Student: The target is a DUF302 domain-containing protein from Actinomycetes, and its site is a strand edge with helices alongside.

The target's sequence: MNLRTRHLQVFGVIDHAAAARTAGLTMLFETVIVFGNPAVGTALMLADPRIGYDLPMRMLVRALPTGGSEIVYRDPMTLASEYDLADVVPVLEKLSSLLLDIADGIR

The starting nanobody's sequence: QVKLEESGGGSVQAGGSLRLSCAASGHISSSYIMGWFRQVPGKEREGVARIRTRTGYTWYADSVRDRFTISQDNAKNTVYLQMNSLKLEDTAIYYCTLYYIYGGYIILRHRVWGQGTQVTVSS

How do they meet?

Tutor: The binder's CDR3 pairs with the target's strand, backbone to backbone, while CDR2 rests against a helix. All structures and outcomes here are predictions, with no affinity measurements behind them. Numbering is sequential along each chain.

Student: The first step is Y105M with I106N, in CDR3. Tyr105 lies against the target's Val72, Tyr73 and Arg74, while Ile106 touches Tyr73 and shares a backbone hydrogen bond with it. True or false: these swaps boost affinity.

Tutor: False; predicted affinity falls sharply. The variant has no reliable pose. Losing an aromatic ring and a hydrophobic side chain together probably undermines the strand pairing. The starting design remains the reference, our best so far.

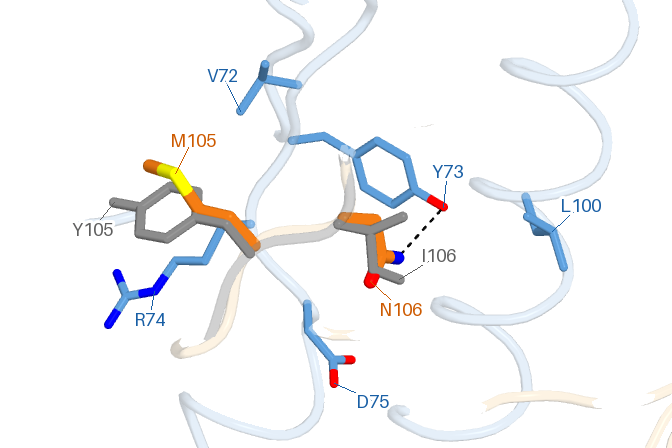
Y105M and I106N near the target's Val72, Tyr73 and Arg74, with old side chains gray, new ones orange and target residues blue. The close-ups each come from a single predicted structure, whose polar contacts are dashed; the text follows the consensus of the predictions, so the two can differ.

Student: Next come T58A and R109A. Thr58 in CDR2 has no lasting target contact. Arg109 in CDR3 touches the target's Leu64 and salt-bridges Glu70, but sits near its positively charged Arg62. Is the pair likely to harm binding?

Tutor: No, it is predicted to be neutral, so the reference stays. Ala109 only grazes Glu70, and the binder's Tyr57 gains contact with the target's Lys94. Relief from repulsion may offset the lost salt bridge.

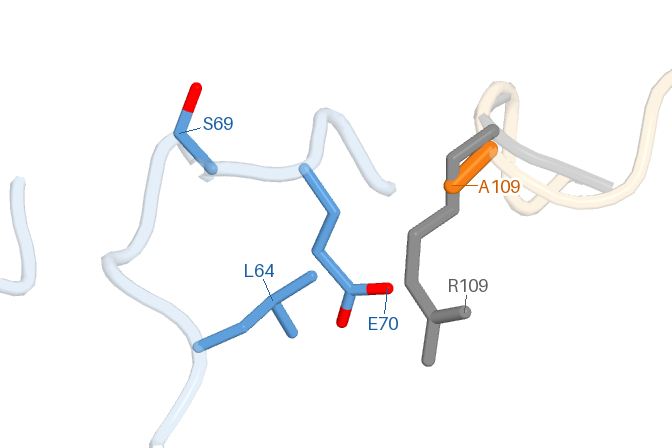
R109A beside the target's Leu64, Ser69 and Glu70.

Student: I106T alone replaces the isoleucine paired with the target's Tyr73. Does this variant bind less or more avidly than the reference?

Tutor: Less avidly, by prediction. Thr106 keeps both the backbone bond and the contact with Tyr73, so the contacts don't explain the drop. A smaller, more polar side chain may cover that ring less well.

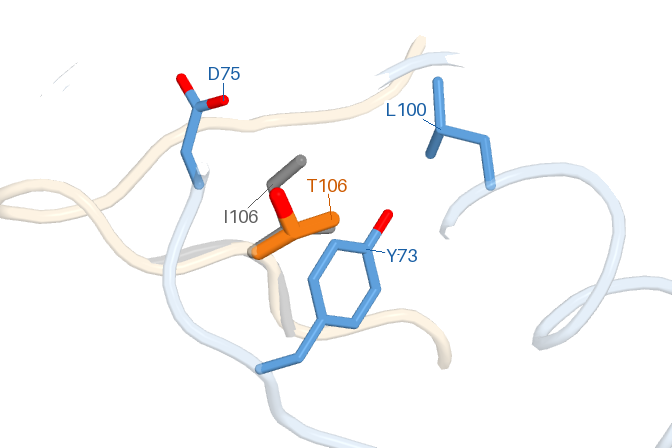
I106T with the target's Tyr73, Asp75 and Leu100.

Student: Y57K changes a CDR2 tyrosine resting on the target's Glu93, and R109H changes the arginine bridging to its Glu70. Is it correct that this variant outperforms the reference?

Tutor: Incorrect; it is expected to underperform. His109 still touches Leu64 and Glu70, but Lys57 hardly reaches Glu93 despite their opposite charges. Since losing Arg109 is tolerated in an earlier step, the missing ring is the likelier cause.

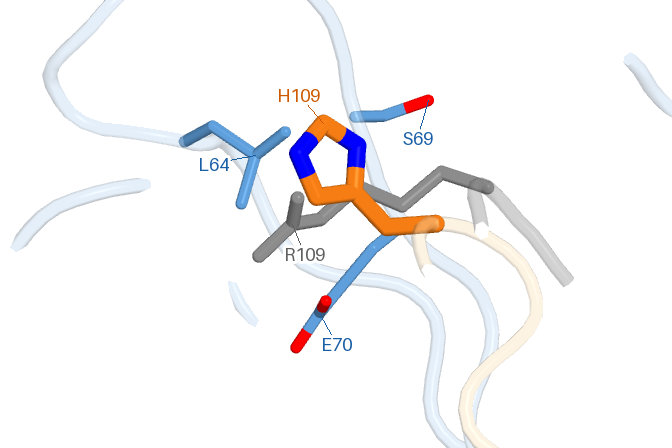
R109H near the target's Leu64 and Glu70.

Student: Now G104Y with R109A. Gly104 in CDR3 shares a backbone hydrogen bond with the target's Asp75, and Arg109 bridges to Glu70. Which way does affinity shift?

Tutor: Downward, in the prediction. Tyr104 keeps the backbone bond, touches the target's Thr78 and hydrogen-bonds to Glu82, while the binder's Phe37 loses the target's Asp104. R109A appears tolerable, so I suspect the loop benefits from glycine's backbone freedom more than from the added contacts.

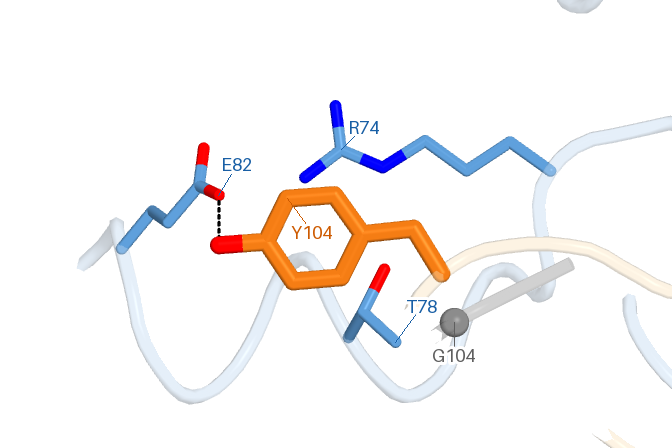
G104Y with the target's Arg74, Thr78 and Glu82.

Student: Take R50Q with Y57T. Arg50 in CDR2 touches the target's Ser97 and Leu100, hydrogen-bonds to the Ser97 backbone and salt-bridges Asp101. Tyr57 leans on Glu93. Harmful or helpful?

Tutor: Harmful, as modelled. Gln50 merely touches Ser97, and Thr57 still meets Glu93. Losing arginine's interactions with nothing in return could be the cost, as could shrinking the binder's residue 57.

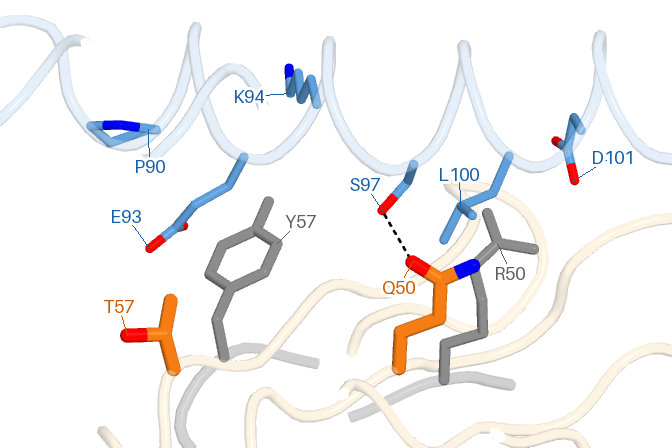
R50Q and Y57T beside the target's Glu93, Ser97, Leu100 and Asp101.

Student: I33L alters a CDR1 contact with the target's Leu100, and Y57E replaces the ring on its Glu93. True or false: together they raise affinity.

Tutor: False; computed affinity goes down. Leu33 only brushes Leu100, and Glu57 puts a negative charge beside Glu93. The binder's Arg50 also loses its bond to the Ser97 backbone. Repulsion and looser packing may both contribute.

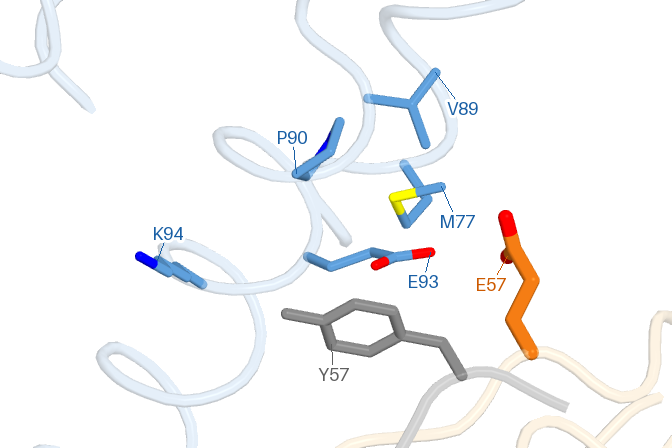
Y57E near the target's Met77, Glu93 and Lys94.

Student: Still on the starting design, consider I107Y with R109S. Ile107 in CDR3 sits on the target's Val72, and Arg109 lies by its Leu64, Glu70 and Arg62. Is this likely to hurt binding?

Tutor: No, the prediction is a benefit, and both swaps enter the reference. Tyr107 covers Glu70 as well as Val72, while Ser109 hydrogen-bonds to Glu70 through backbone and side chain. Broader packing and polar bonds free of charge repulsion plausibly help, though neither swap is tested alone.

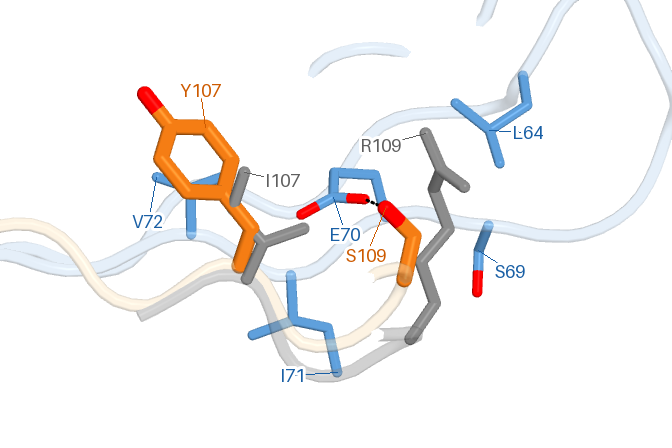
I107Y and R109S with the target's Leu64, Glu70 and Val72.

Student: Next are T55L and R111Y. Thr55 in CDR2 hydrogen-bonds to the target's Glu93, and Arg111 in CDR3 salt-bridges its Asp104. Is binding less or more avid?

Tutor: Less avid, as computed. Leu55 makes no lasting contact, and Tyr111 lies against the target's Ala103 and Arg107. The new packing probably fails to repay the lost polar partners of those acidic residues.

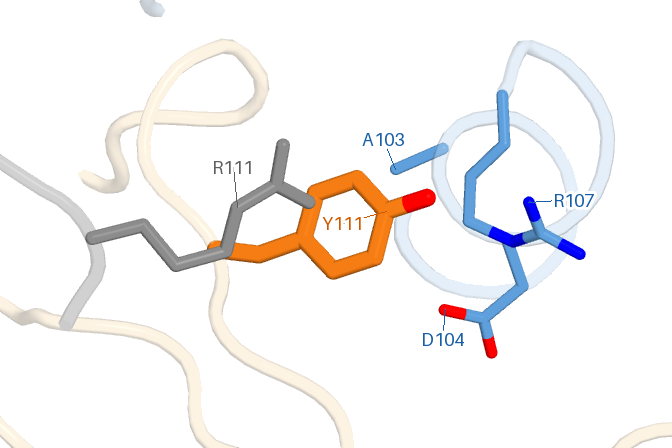
R111Y beside the target's Ala103, Asp104 and Arg107.

Student: Y57F removes just the hydroxyl from the ring touching the target's Glu93. Is it correct to say this beats the reference?

Tutor: Incorrect; predicted performance is on par, and tyrosine stays. Phe57 rests on Glu93 too, which suggests that the ring does the work and the hydroxyl is dispensable.

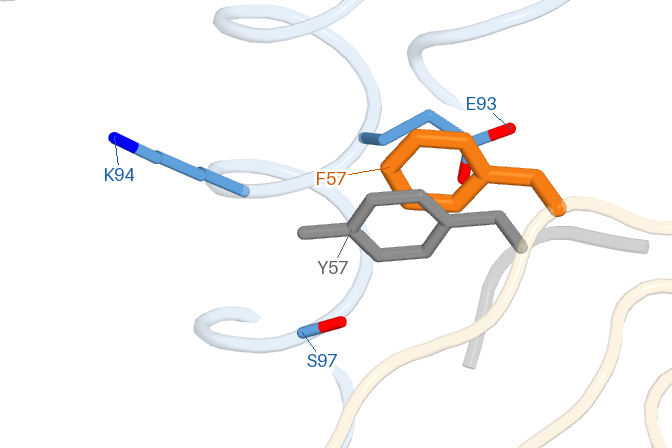
Y57F near the target's Glu93, Lys94 and Ser97.

Student: Now R52N with Y57K. Arg52 in CDR2 salt-bridges the target's Asp75 and Glu93, touches Met77 and hydrogen-bonds to Ser96. Tyr57 also meets Glu93. Predict the direction of the affinity change.

Tutor: Downward; affinity is expected to drop. Neither new residue holds a target contact, the pose shifts, and the binder's Thr55 and Tyr99 lose their hydrogen bonds. Arg52 may anchor CDR2, although Y57K could share the blame.

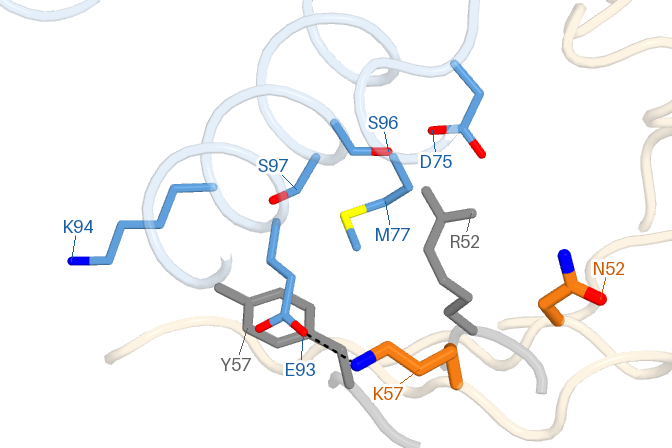
R52N and Y57K with the target's Asp75, Met77, Glu93 and Ser96.

Student: Y100P replaces a CDR3 tyrosine that has no consistent contact with the target. Is that harmful or helpful?

Tutor: Helpful, by prediction, and it joins the reference. Pro100 has no consistent contact either, and the binder's Ile106 loses a contact with the target's Asp75, so the interface offers no explanation. Proline might stiffen the loop in a useful shape.

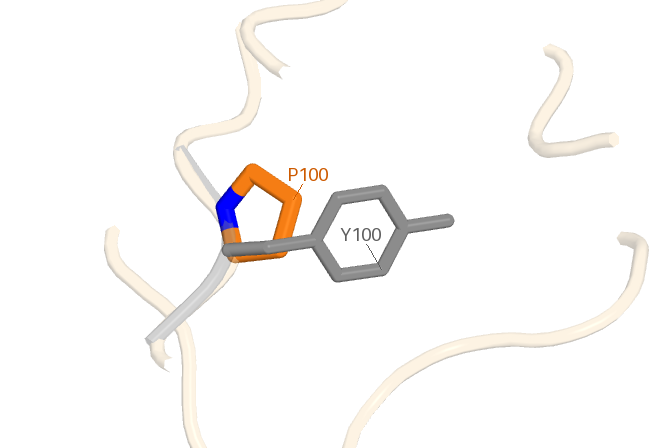
Y100P in the binder, with no target residue close enough to draw.

Student: Consider R50Y with Y99E. Arg50 engages the target's Ser97, Leu100 and Asp101. Tyr99 in CDR3 touches its Leu100 and Asp104, hydrogen-bonding to the latter. True or false: this boosts affinity.

Tutor: False; modelled affinity declines. Tyr50 touches Ser97 and Leu100 without a salt bridge, and Glu99 keeps only Leu100. An acid probably suits the surroundings of Asp104 poorly, even though the binder's Arg45 now bridges to that aspartate. Either swap could be responsible.

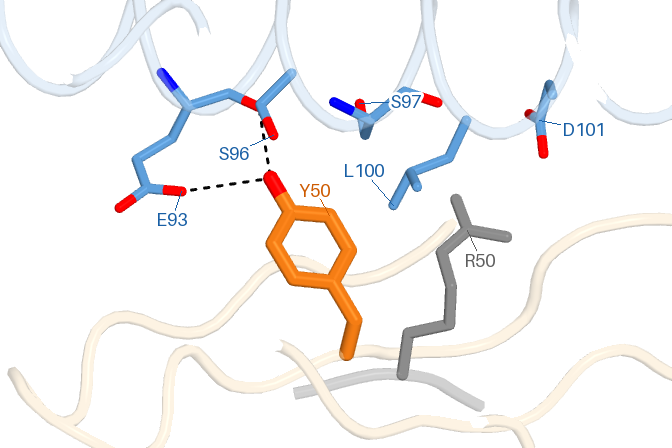
R50Y beside the target's Ser97, Leu100 and Asp101.

Student: R52K changes the arginine that meets the target's Asp75, Glu93, Ser96 and Met77. Is it likely to be harmful?

Tutor: No, it is computed to be neutral, and arginine stays. Lys52 loses Met77 but preserves the salt bridges and the Ser96 hydrogen bond. A long, positively charged side chain seems to be what matters.

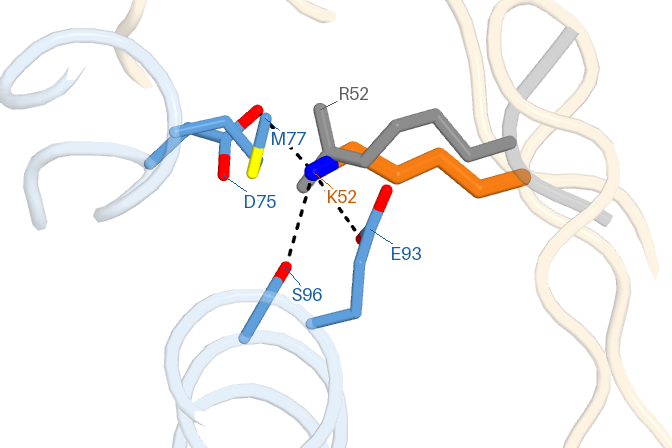
R52K with the target's Asp75, Met77, Glu93 and Ser96.

Student: R50L removes the arginine on the target's Ser97, Leu100 and Asp101, while I106F enlarges the residue paired with its Tyr73. Does the variant bind less or more avidly?

Tutor: More avidly, in the prediction, and both swaps are carried forward. Phe106 keeps the backbone bond and touches Tyr73 and Asp75. Leu50 meets the target's own Ile106, near its C-terminus. That isoleucine also gains the binder's Phe37 and Trp59 as neighbours and a backbone bond with framework Gly47. This hydrophobic cradle may outweigh the lost salt bridge, but the swaps' shares can't be separated.

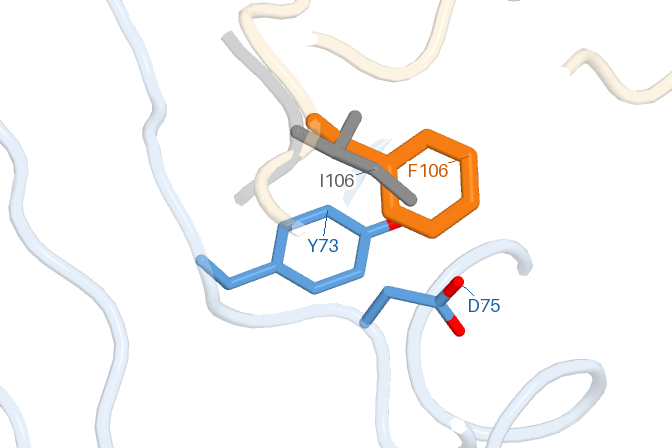
The binder's I106F swap beside the target's Tyr73 and Asp75.

Student: Next come Y102E and L108M in CDR3. Tyr102 has no stable target contact. Leu108 pairs with the backbone of the target's Ile71 and touches Ile71, Ala103 and Asp104. Is it correct that this outperforms the reference?

Tutor: Correct, as predicted, and it becomes the reference. Met108 keeps those contacts and also reaches the target's Leu100, while Glu102 makes no stable contact. Flexible methionine may fill the space between strand and helix better, though an indirect effect of Glu102 is possible.

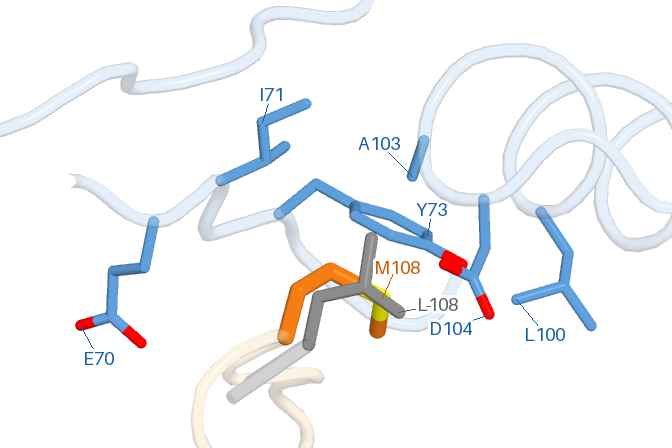
L108M among the target's Ile71, Leu100, Ala103 and Asp104.

Student: W59F shrinks the CDR2 ring lying against the target's Ile106. Which way does affinity move?

Tutor: Downward, as modelled. Phe59 touches the target's Ser97 instead, and the binder's Gly47 loses its backbone bond to that isoleucine. The larger ring probably helps hold the target's tail in place.

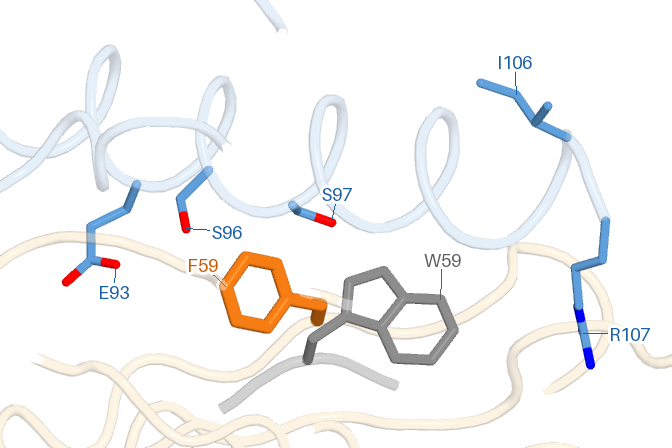
W59F near the target's Ser97, Ile106 and Arg107.

Student: Which design is best overall?

Tutor: The one carrying R50L, Y100P, Y102E, I106F, I107Y, L108M and R109S. It is predicted to bind far better than the start, with a confidently modelled interface.

Its sequence: QVKLEESGGGSVQAGGSLRLSCAASGHISSSYIMGWFRQVPGKEREGVALIRTRTGYTWYADSVRDRFTISQDNAKNTVYLQMNSLKLEDTAIYYCTLYPIEGGYFYMSHRVWGQGTQVTVSS

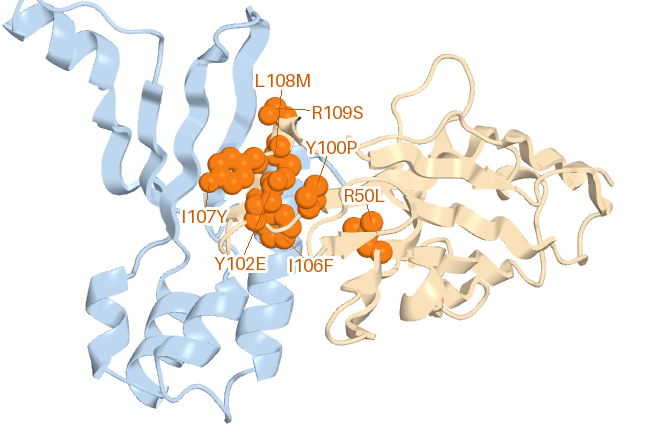
The final complex, with the target pale blue, the binder pale orange and side chains that differ from the start as orange spheres.

Student: So what does this target want from a binder?

Tutor: The predictions favor a CDR3 whose backbone pairs with the target's Ile71, Tyr73 and Asp75. On the binder, that goes with glycine at 104, aromatic rings at 105 to 107, methionine at 108, a small hydrogen-bonding residue at 109 and, off the interface, proline at 100.

They also favor a positive charge at binder position 52 facing the target's Asp75, a ring at 57 against its Glu93, and Tyr99 and Arg111 engaging its Asp104. The binder's Phe37, Leu50 and Trp59 give the target's Ile106 a hydrophobic seat. Several of these preferences rest on paired swaps.

The predictions discourage small polar residues at binder position 106, a bulky ring at 104, a smaller ring at 59, and acids or lost polar partners beside the target's Glu93 and Asp104.